The target is a site-specific integrase from Staphylococcus aureus, with the sequence: MKVQRIEVENKPYPLYLLLDKEYQLIEPVMKFIKYLDNTGKSPNTIKAYCYHLKLLYEFMEQRGVILNDINFELLADFVGWLRYPSASNVIDLQSKKAIREETTVNTILNVVMSFLDYLSSI

The starting binder is a 118-residue nanobody, with the sequence: EVQLVESGGGLVQPGRSLTLSCAASGFTFGGNINGWYRQAPGKQRELVAAITDDGIVYADSVKGRFTISRDNAKNSIYLQMNSLRPEDTALYYCAAQKSTSGGAIPYWGQGTQVTVSS

Predicted structure:
């Protein structure tokens, strides 16, 4: 997965896209980026959203699921994965806490929920 | 059977121009996302230019020098590459996506080599 900075024809500021593991652009994310731009989100906010959605798509790849498979149970697994991405059966005695703070996890989840809500409305 | 066939690559001097072409069979470019990607030796593949429902996008490194276009009658896309630099040296891929209810189906051409060197 790759976040790529791009230039949109007829816009004086950069935007960002998410590329999949095959390095093609991800259409649902591109549509969401257009929506965010049209509703006044800054390029820096859009960049942060792309990196948060990259985590969702990396999770989906690891679990062998597609966007249409996402439900409440998979979102709960995603939250757990954001804290402890390495695996369900690894004991890490050197890591006594999650790799991400709860506020960071909540921010990422809010972006993912906003994305899913957008897709359901279109 | 979907096929994307690139042409127009080659060896050119810095500052010169090339036009890449990609013809599709078994697939219609119009109404779908399509574009050009490149991969230089030792680097990740990157988007160069794409035609989307929301307009045309370019990589930062090629804006103002490269222009993507589509001819729906010939079912072909083109990449006009002006003011070529040695860092534009790469294998250039034509690519397209077909939207489905379960996601997008990606298609790739074989690639055409562009080498910018004295």
């Amino acid at each position: 997965m790759k976040v790529q900075r791009i230039e949109v024809e007829n816009k004086p500021y950069p935007l960002y896209l998410l590329l999949d593991k095959e390095y093609q652009l991800i259409e649902p994310v591109m549509k969401f980026i257009k929506y965010l731009d049209n509703t006044g989100k800054s390029p820096n906010t859009i960049k942060a959203y792309c990196y948060h959605l990259k985590l969702l798509y990396e999770f989906m790849e690891q679990r062998g699921v597609i966007l249409n498979d996402i439900n409440f149970e998979l979102l709960a697994d995603f939250v757990g994965w954001l804290r402890y991405p390495s695996a369900s059966n690894v004991i890490d005695l050197q890591s006594k806490k999650a790799i991400r703070e709860e506020t960071t996890v909540n921010t990422i989840l809010n972006v993912v929920m906003s994305f899913l809500d957008y897709l359901s409305s279109i | 059977e979907v096929q994307l066939v690139e042409s127009g690559g080659g060896l050119v001097q810095p500052g010169r121009s090339l036009t890449l072409s990609c013809a599709a069979s078994g697939f219609t470019f119009g109404g779908n996302i399509n574009g050009w990607y490149r991969q230089a030796p030792g680097k990740q593949r990157e988007l160069v230019a794409a035609i989307t429902d929301d307009g045309i996008v370019y990589a930062d490194s090629v804006k103002g020098r490269f222009t993507i276009s589509r001819d729906n009658a010939k079912n072909s896309i083109y990449l006009q590459m002006n003011s070529l630099r040695p860092e534009d040296t790469a294998l250039y891929y034509c690519a397209a996506q077909k939207s489905t209810s379960g996601g997008a189906i990606p298609y790739w051409g074989q690639g055409t080599q562009v080498t910018v060197s004295s």

Residues are numbered sequentially along each chain, not by an antibody scheme. The site has two main parts. The binder's CDR2 pairs backbone to backbone with target E7 and E9 and reaches helix residues M30 and K34. CDR3 and the framework gather around the target loop carrying Y23, Q24 and L25, which is flanked by the acidic D20, E22 and E27. All structures and outcomes are computed predictions; no binding was measured.

Scoring of A59L against the target places its predicted binding above that of the starting design, and it becomes the current lead. In CDR2, A59 only grazes target Q4, and leucine grazes both Q4 and R5. Binder K63 also gains a hydrogen bond to the backbone of target V8, so the benefit may be indirect.

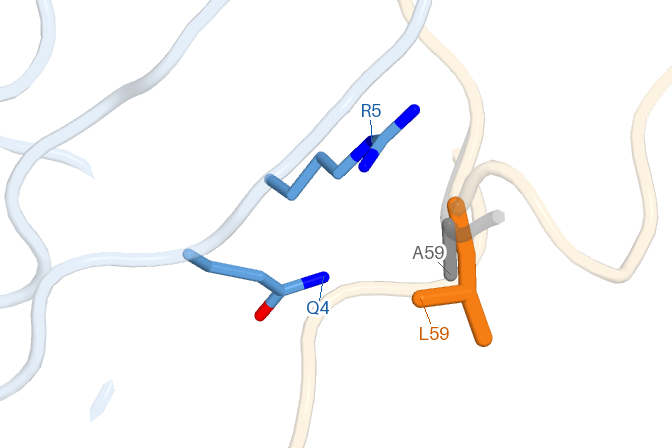
A59L beside target Q4 and R5, with the old side chain in gray, the new one in orange and target residues in blue. The close-ups each come from a single predicted structure, whose polar contacts are dashed; the text follows the consensus of the predictions, so the two can differ.

Carrying P106K, the binder forms a predicted interaction stronger than that of the current lead. The CDR3 proline rests against target Q24. Lysine keeps that contact and extends to target D20, forming a salt bridge. A positive charge at this acidic edge probably explains the gain, and P106K is carried forward with A59L.

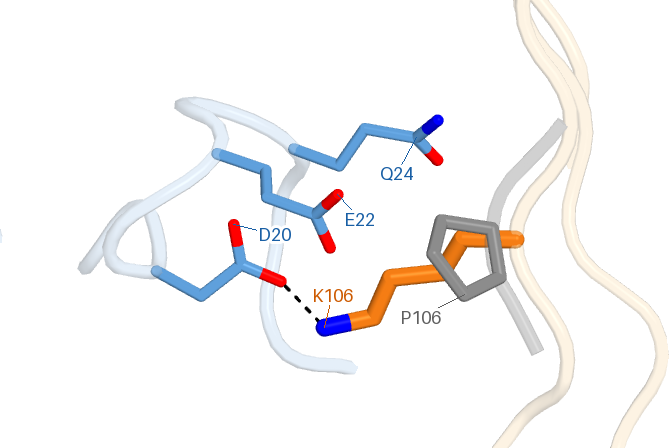
P106K with target D20, E22 and Q24.

The computed affinity conferred by G55T about equals that of the current lead. The CDR2 glycine has no stable contact, whereas threonine hydrogen-bonds to target K34. Binder D54 stops packing against that same lysine, so the changes may cancel. The mutation is not kept.

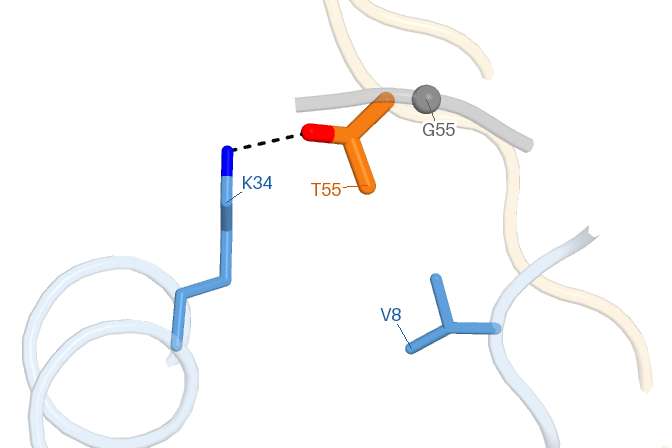
G55T with target V8 and K34.

The A96Y mutant, modelled in complex with the target, is seemingly a weaker binder than the current lead. Alanine and tyrosine at this CDR3 position both merely brush target Q24. Binder L47 gains packing with target L25, while binder K106 loses its packing with target D20. The large ring may disturb its neighbours while adding little itself.

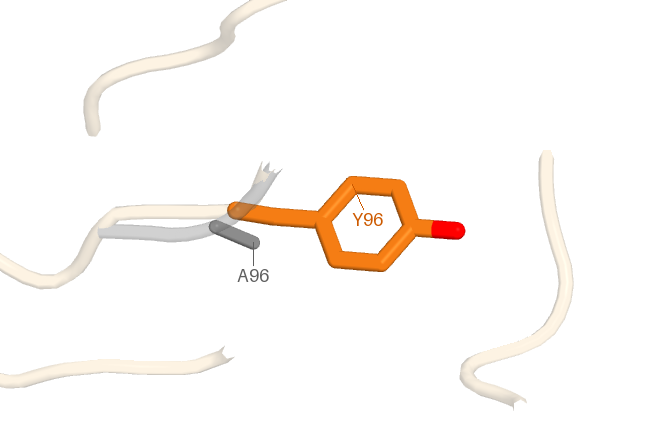
A96Y, with no target residue near enough to be drawn.

Combining T52N and D54G in CDR2 with Q97R and K106R in CDR3 gives a large predicted impairment. In the current lead, T52 contacts target M30, D54 contacts target K34, Q97 hydrogen-bonds to target Q24 and L25, and K106 pairs with target D20. The mutant cannot be placed on the target reliably, so its contacts are unknown and no single mutation can be blamed.

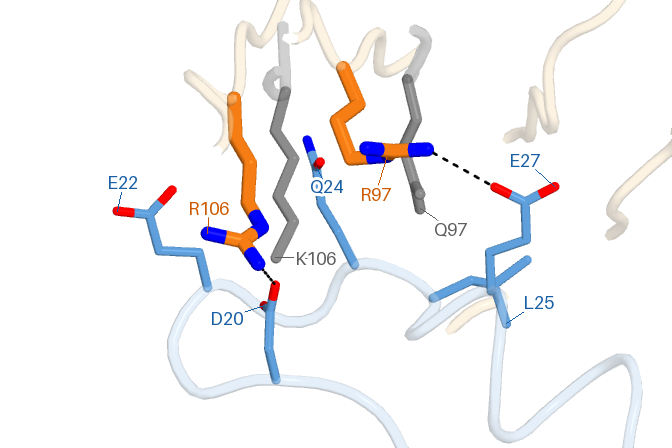
K106R and Q97R with target D20, E22, Q24, L25 and E27.

Judged against the current lead, the set I33L, V57I, Q97H and K106R confers greatly diminished predicted binding. I57 still lies against target I6 and V8, and R106 preserves the salt bridge to target D20. In CDR1, L33 keeps target L25 but trades E27 for M30. H97 loses the glutamine's hydrogen bonds to target Q24 and the L25 backbone, a plausible cause that this mutant does not isolate.

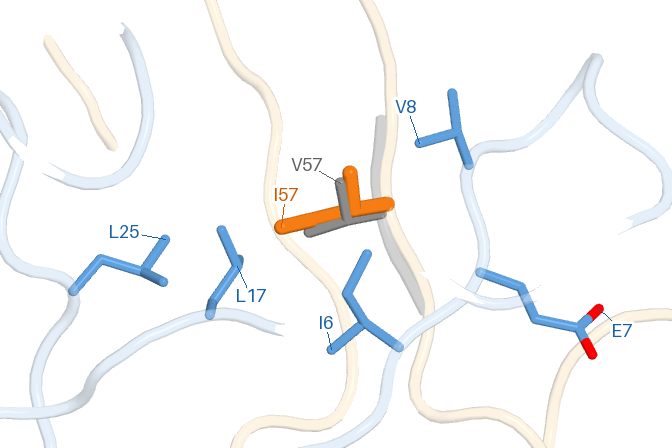
V57I with target I6, E7, V8, L17 and L25.

Scoring of A95S places it below the current lead in predicted binding. The CDR3 alanine packs against target Q24, and serine hydrogen-bonds to it instead. However, binder Q97 loses its own bond to Q24, and binder I33 loses contact with target L25. The hydroxyl may compete for a partner that is already well engaged.

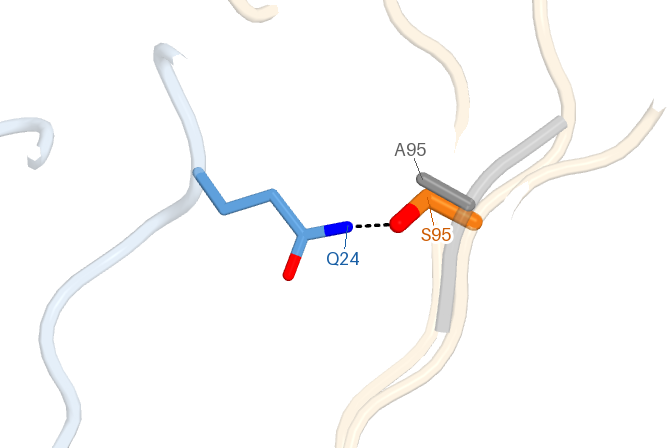
A95S with target Q24.

Carrying Y58E, the binder forms a modelled interaction weaker than that of the current lead. This CDR2 position keeps its backbone bond to target E7, but binder I56 loses its hold on target E9, and binder V57 no longer packs against target V8. The tyrosine may help keep the paired strand in position.

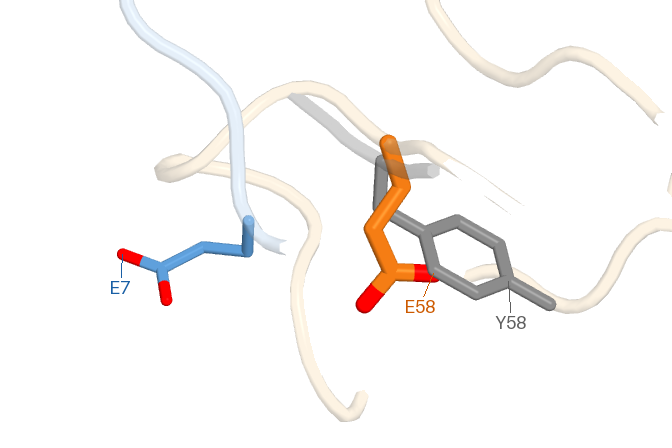
Y58E with target E7.

The expected affinity conferred by G55S roughly matches that of the current lead, which stays unchanged. Serine makes glancing contact with target K34 where glycine has no steady partner, and binder D54 again loses its packing there. As with threonine, one contact appears to replace another.

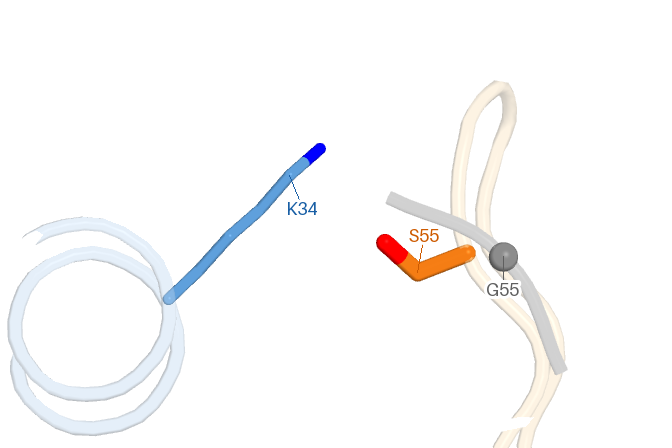
G55S with target K34.

The Q97R mutant, modelled on the target, appears to be a far weaker binder than the current lead. The hydrogen bonds to target Q24 and the L25 backbone give way to marginal contacts with Q24, L25 and E27. Packing against target L25 shifts from binder I33 to L47, and binder K106 gains a salt bridge to target E22 while losing packing with D20. Glutamine's amide, which both donates and accepts hydrogen bonds, probably fits this loop in a way the longer arginine cannot.

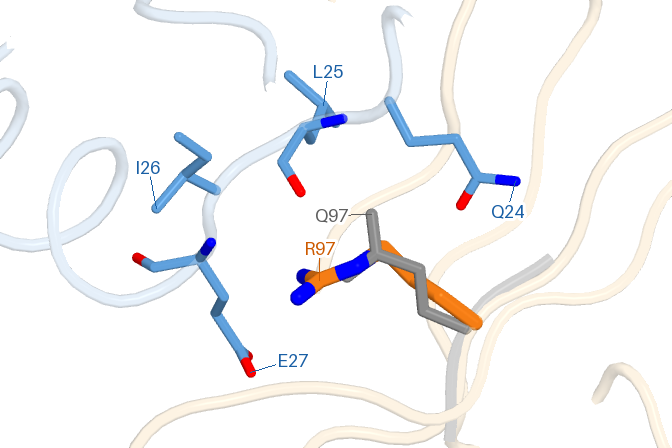
Q97R with target Q24, L25, I26 and E27.

For T52Q, Y58L, S99H and K106H together, the prediction is a severe impairment relative to the current lead. Q52 only skims target M30 and K34, where threonine packs against M30. L58 keeps the backbone bond to target E7, but binder V57 loses target V8. H99 retains a hydrogen bond to target E27 and adds packing, while H106 reduces the salt bridge with target D20 to a hydrogen bond. Several losses may add up.

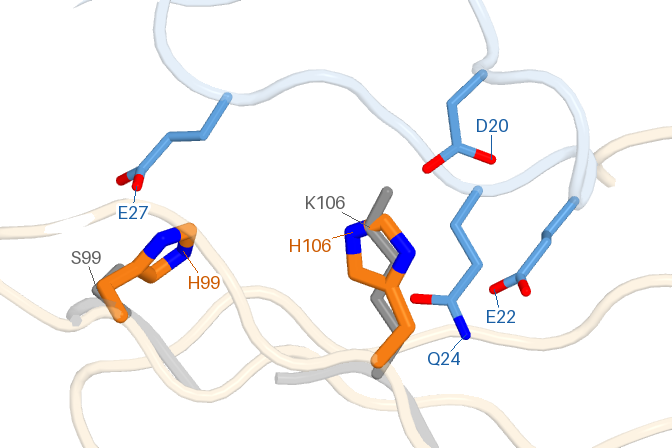
K106H and S99H with target D20, E22, Q24 and E27.

Judged against the current lead, I33V, V57R, G102T and K106H jointly confer diminished computed binding. V33 keeps the isoleucine's contacts, and CDR3 position 102 remains peripheral. R57 keeps target I6 but exchanges V8 for L17 and M30, putting a charge among nonpolar side chains. H106 hydrogen-bonds to target D20 and E22 without a salt bridge. Either of these last two changes could account for the decline.

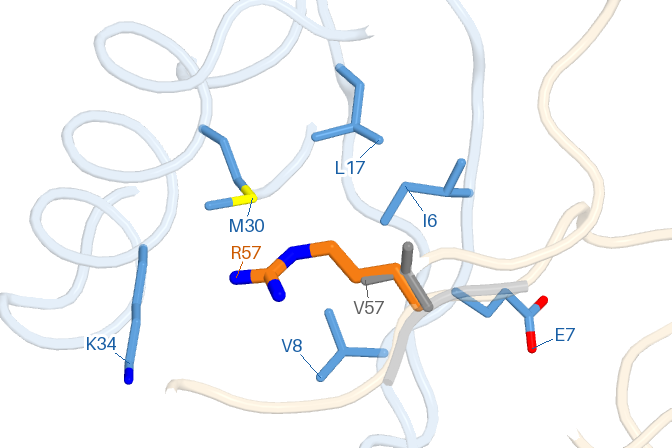
V57R with target I6, V8, L17 and M30.

Scoring of S99D puts its predicted binding below that of the current lead. The CDR3 serine hydrogen-bonds to target E27. Aspartate loses that bond and sets one negative charge beside another, so repulsion is a likely contributor.

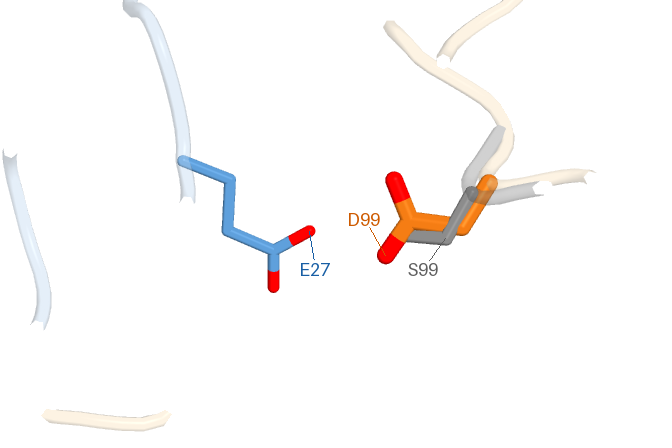
S99D with target E27.

Carrying I33L, G55T, I56R and A104Y, the binder forms a predicted interaction stronger than that of the current lead, and all four mutations are carried forward. L33 adds target M30 to its contacts with L25 and E27. T55 bonds to and packs against target K34, while binder D54 loses its packing there. R56 keeps the backbone pairing with target E9 and adds a salt bridge to it. In CDR3, where A104 has no stable contact, tyrosine lies against target I26 and P28 and hydrogen-bonds to D20.

Elsewhere, binder L47 and Q97 gain packing with target L25 and Q24, respectively, and binder K106 gains a salt bridge to target E22. No one mutation can be credited, although G55T alone makes little difference.

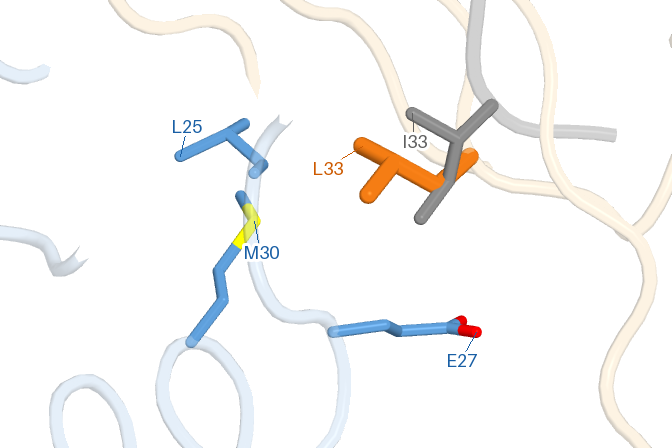
I33L with target L25, E27 and M30.

The computed affinity conferred by Y58K trails that of the new lead. The backbone bond to target E7 persists and binder D60 gains packing with target R5, but binder K63 loses its bonds to the backbone of target V8 and K11. Since both charges fare worse at position 58, loss of the ring's structural support is a likelier cause than the sign of the charge.

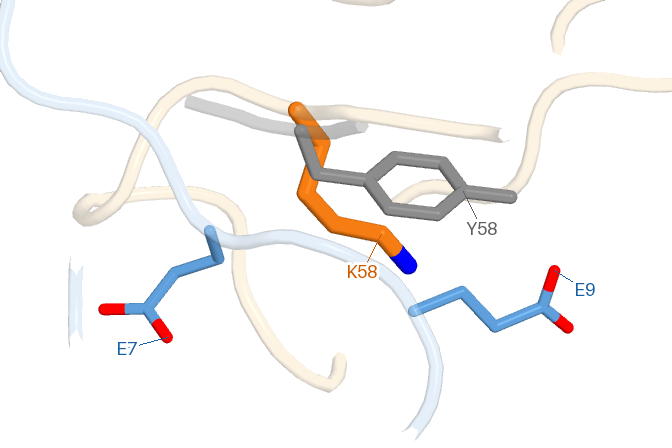
Y58K with target E7 and E9.

The mutant combining L33N, Y58G, S101I and Y104R is, as modelled, seemingly a much weaker binder than the current lead. N33 hydrogen-bonds to target E27 but gives up the nonpolar L25 and M30. G58 keeps its backbone pairing, I101 loses the serine's backbone bond to target N68, and R104 only grazes target E27 and P28. Binder L47 also loses its packing, and binder K63 its bonds to the target backbone. The losses are too widespread to assign to one mutation.

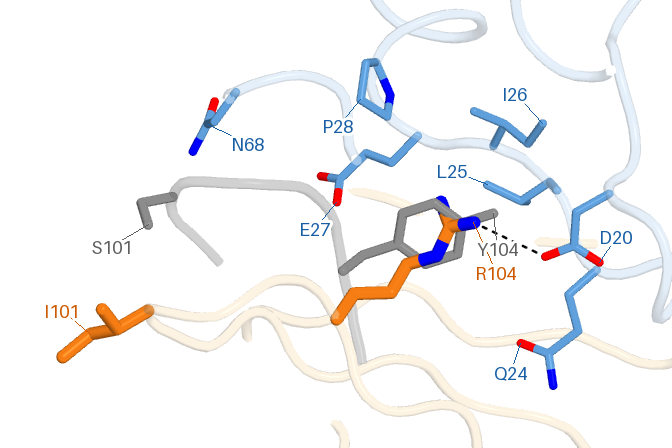
Y104R and S101I with target D20, I26, E27, P28 and N68.

Y104K on the target is a probable impairment in predicted binding relative to the current lead. Lysine forms a salt bridge with target E27 but forfeits the tyrosine's contacts with D20, I26 and P28. Binder S99 loses its bond to target E27, and binder Q97 its packing with target Q24. The new charge pair apparently fails to repay these losses.

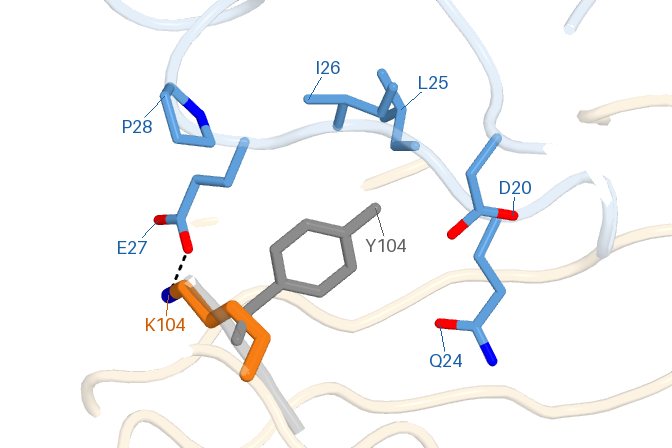
Y104K with target D20, I26, E27 and P28.

Judged against the current lead, Y104I confers diminished predicted binding. Isoleucine makes no lasting target contact, and binder S99 and K106 lose their links to target E27 and E22, respectively. Hydrophobicity alone seems insufficient without the tyrosine's reach and hydroxyl.

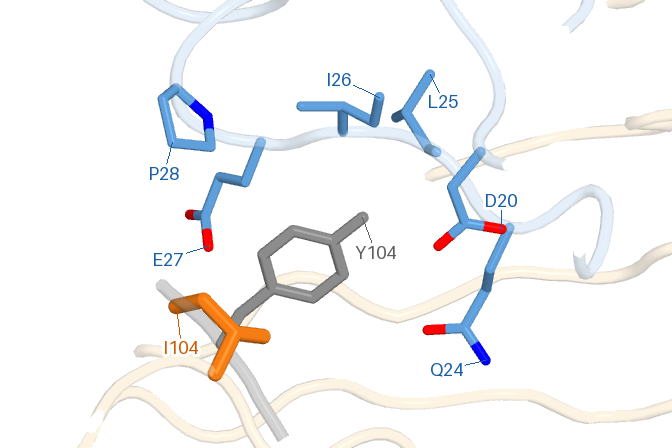
Y104I with target D20, I26, E27 and P28.

The best design carries I33L, G55T, I56R, A59L, A104Y and P106K. It is predicted to bind far better than the starting nanobody, with a confidently modelled interface.

Its sequence is: EVQLVESGGGLVQPGRSLTLSCAASGFTFGGNLNGWYRQAPGKQRELVAAITDDTRVYLDSVKGRFTISRDNAKNSIYLQMNSLRPEDTALYYCAAQKSTSGGYIKYWGQGTQVTVSS

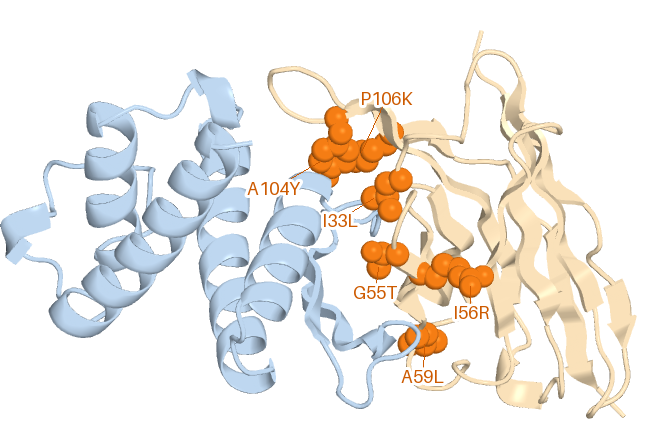
The whole final complex, with the target in pale blue, the binder in pale orange and side chains that differ from the start as orange spheres.

The predictions favor a binder that holds both the target loop around Q24 and the strand leading to E9. At the loop, they favor glutamine at binder position 97 for hydrogen bonding, alanines at 95 and 96, and serine at 99 facing target E27. Lysine at 106 suits target D20 and E22, and tyrosine at 104 spans target D20, I26 and P28. Binder framework residues Y37, Q44, R45, L47 and W108 also line this region, although none is varied.

Along the strand and adjoining helix, the predictions favor keeping binder Y58 and a nonpolar residue at 57, with leucine at 59. Binder L33, T55 and R56 are supported as a group with Y104, offering nonpolar packing, a hydrogen bond to target K34 and a charge opposite target E9. The predictions disfavor arginine at binder position 97 most strongly among single mutations, and also an acid at 99, either charge at 58, serine at 95, tyrosine at 96, and lysine or isoleucine at 104. On this surface, a new polar contact tends to bring no predicted gain on its own when it displaces an existing one.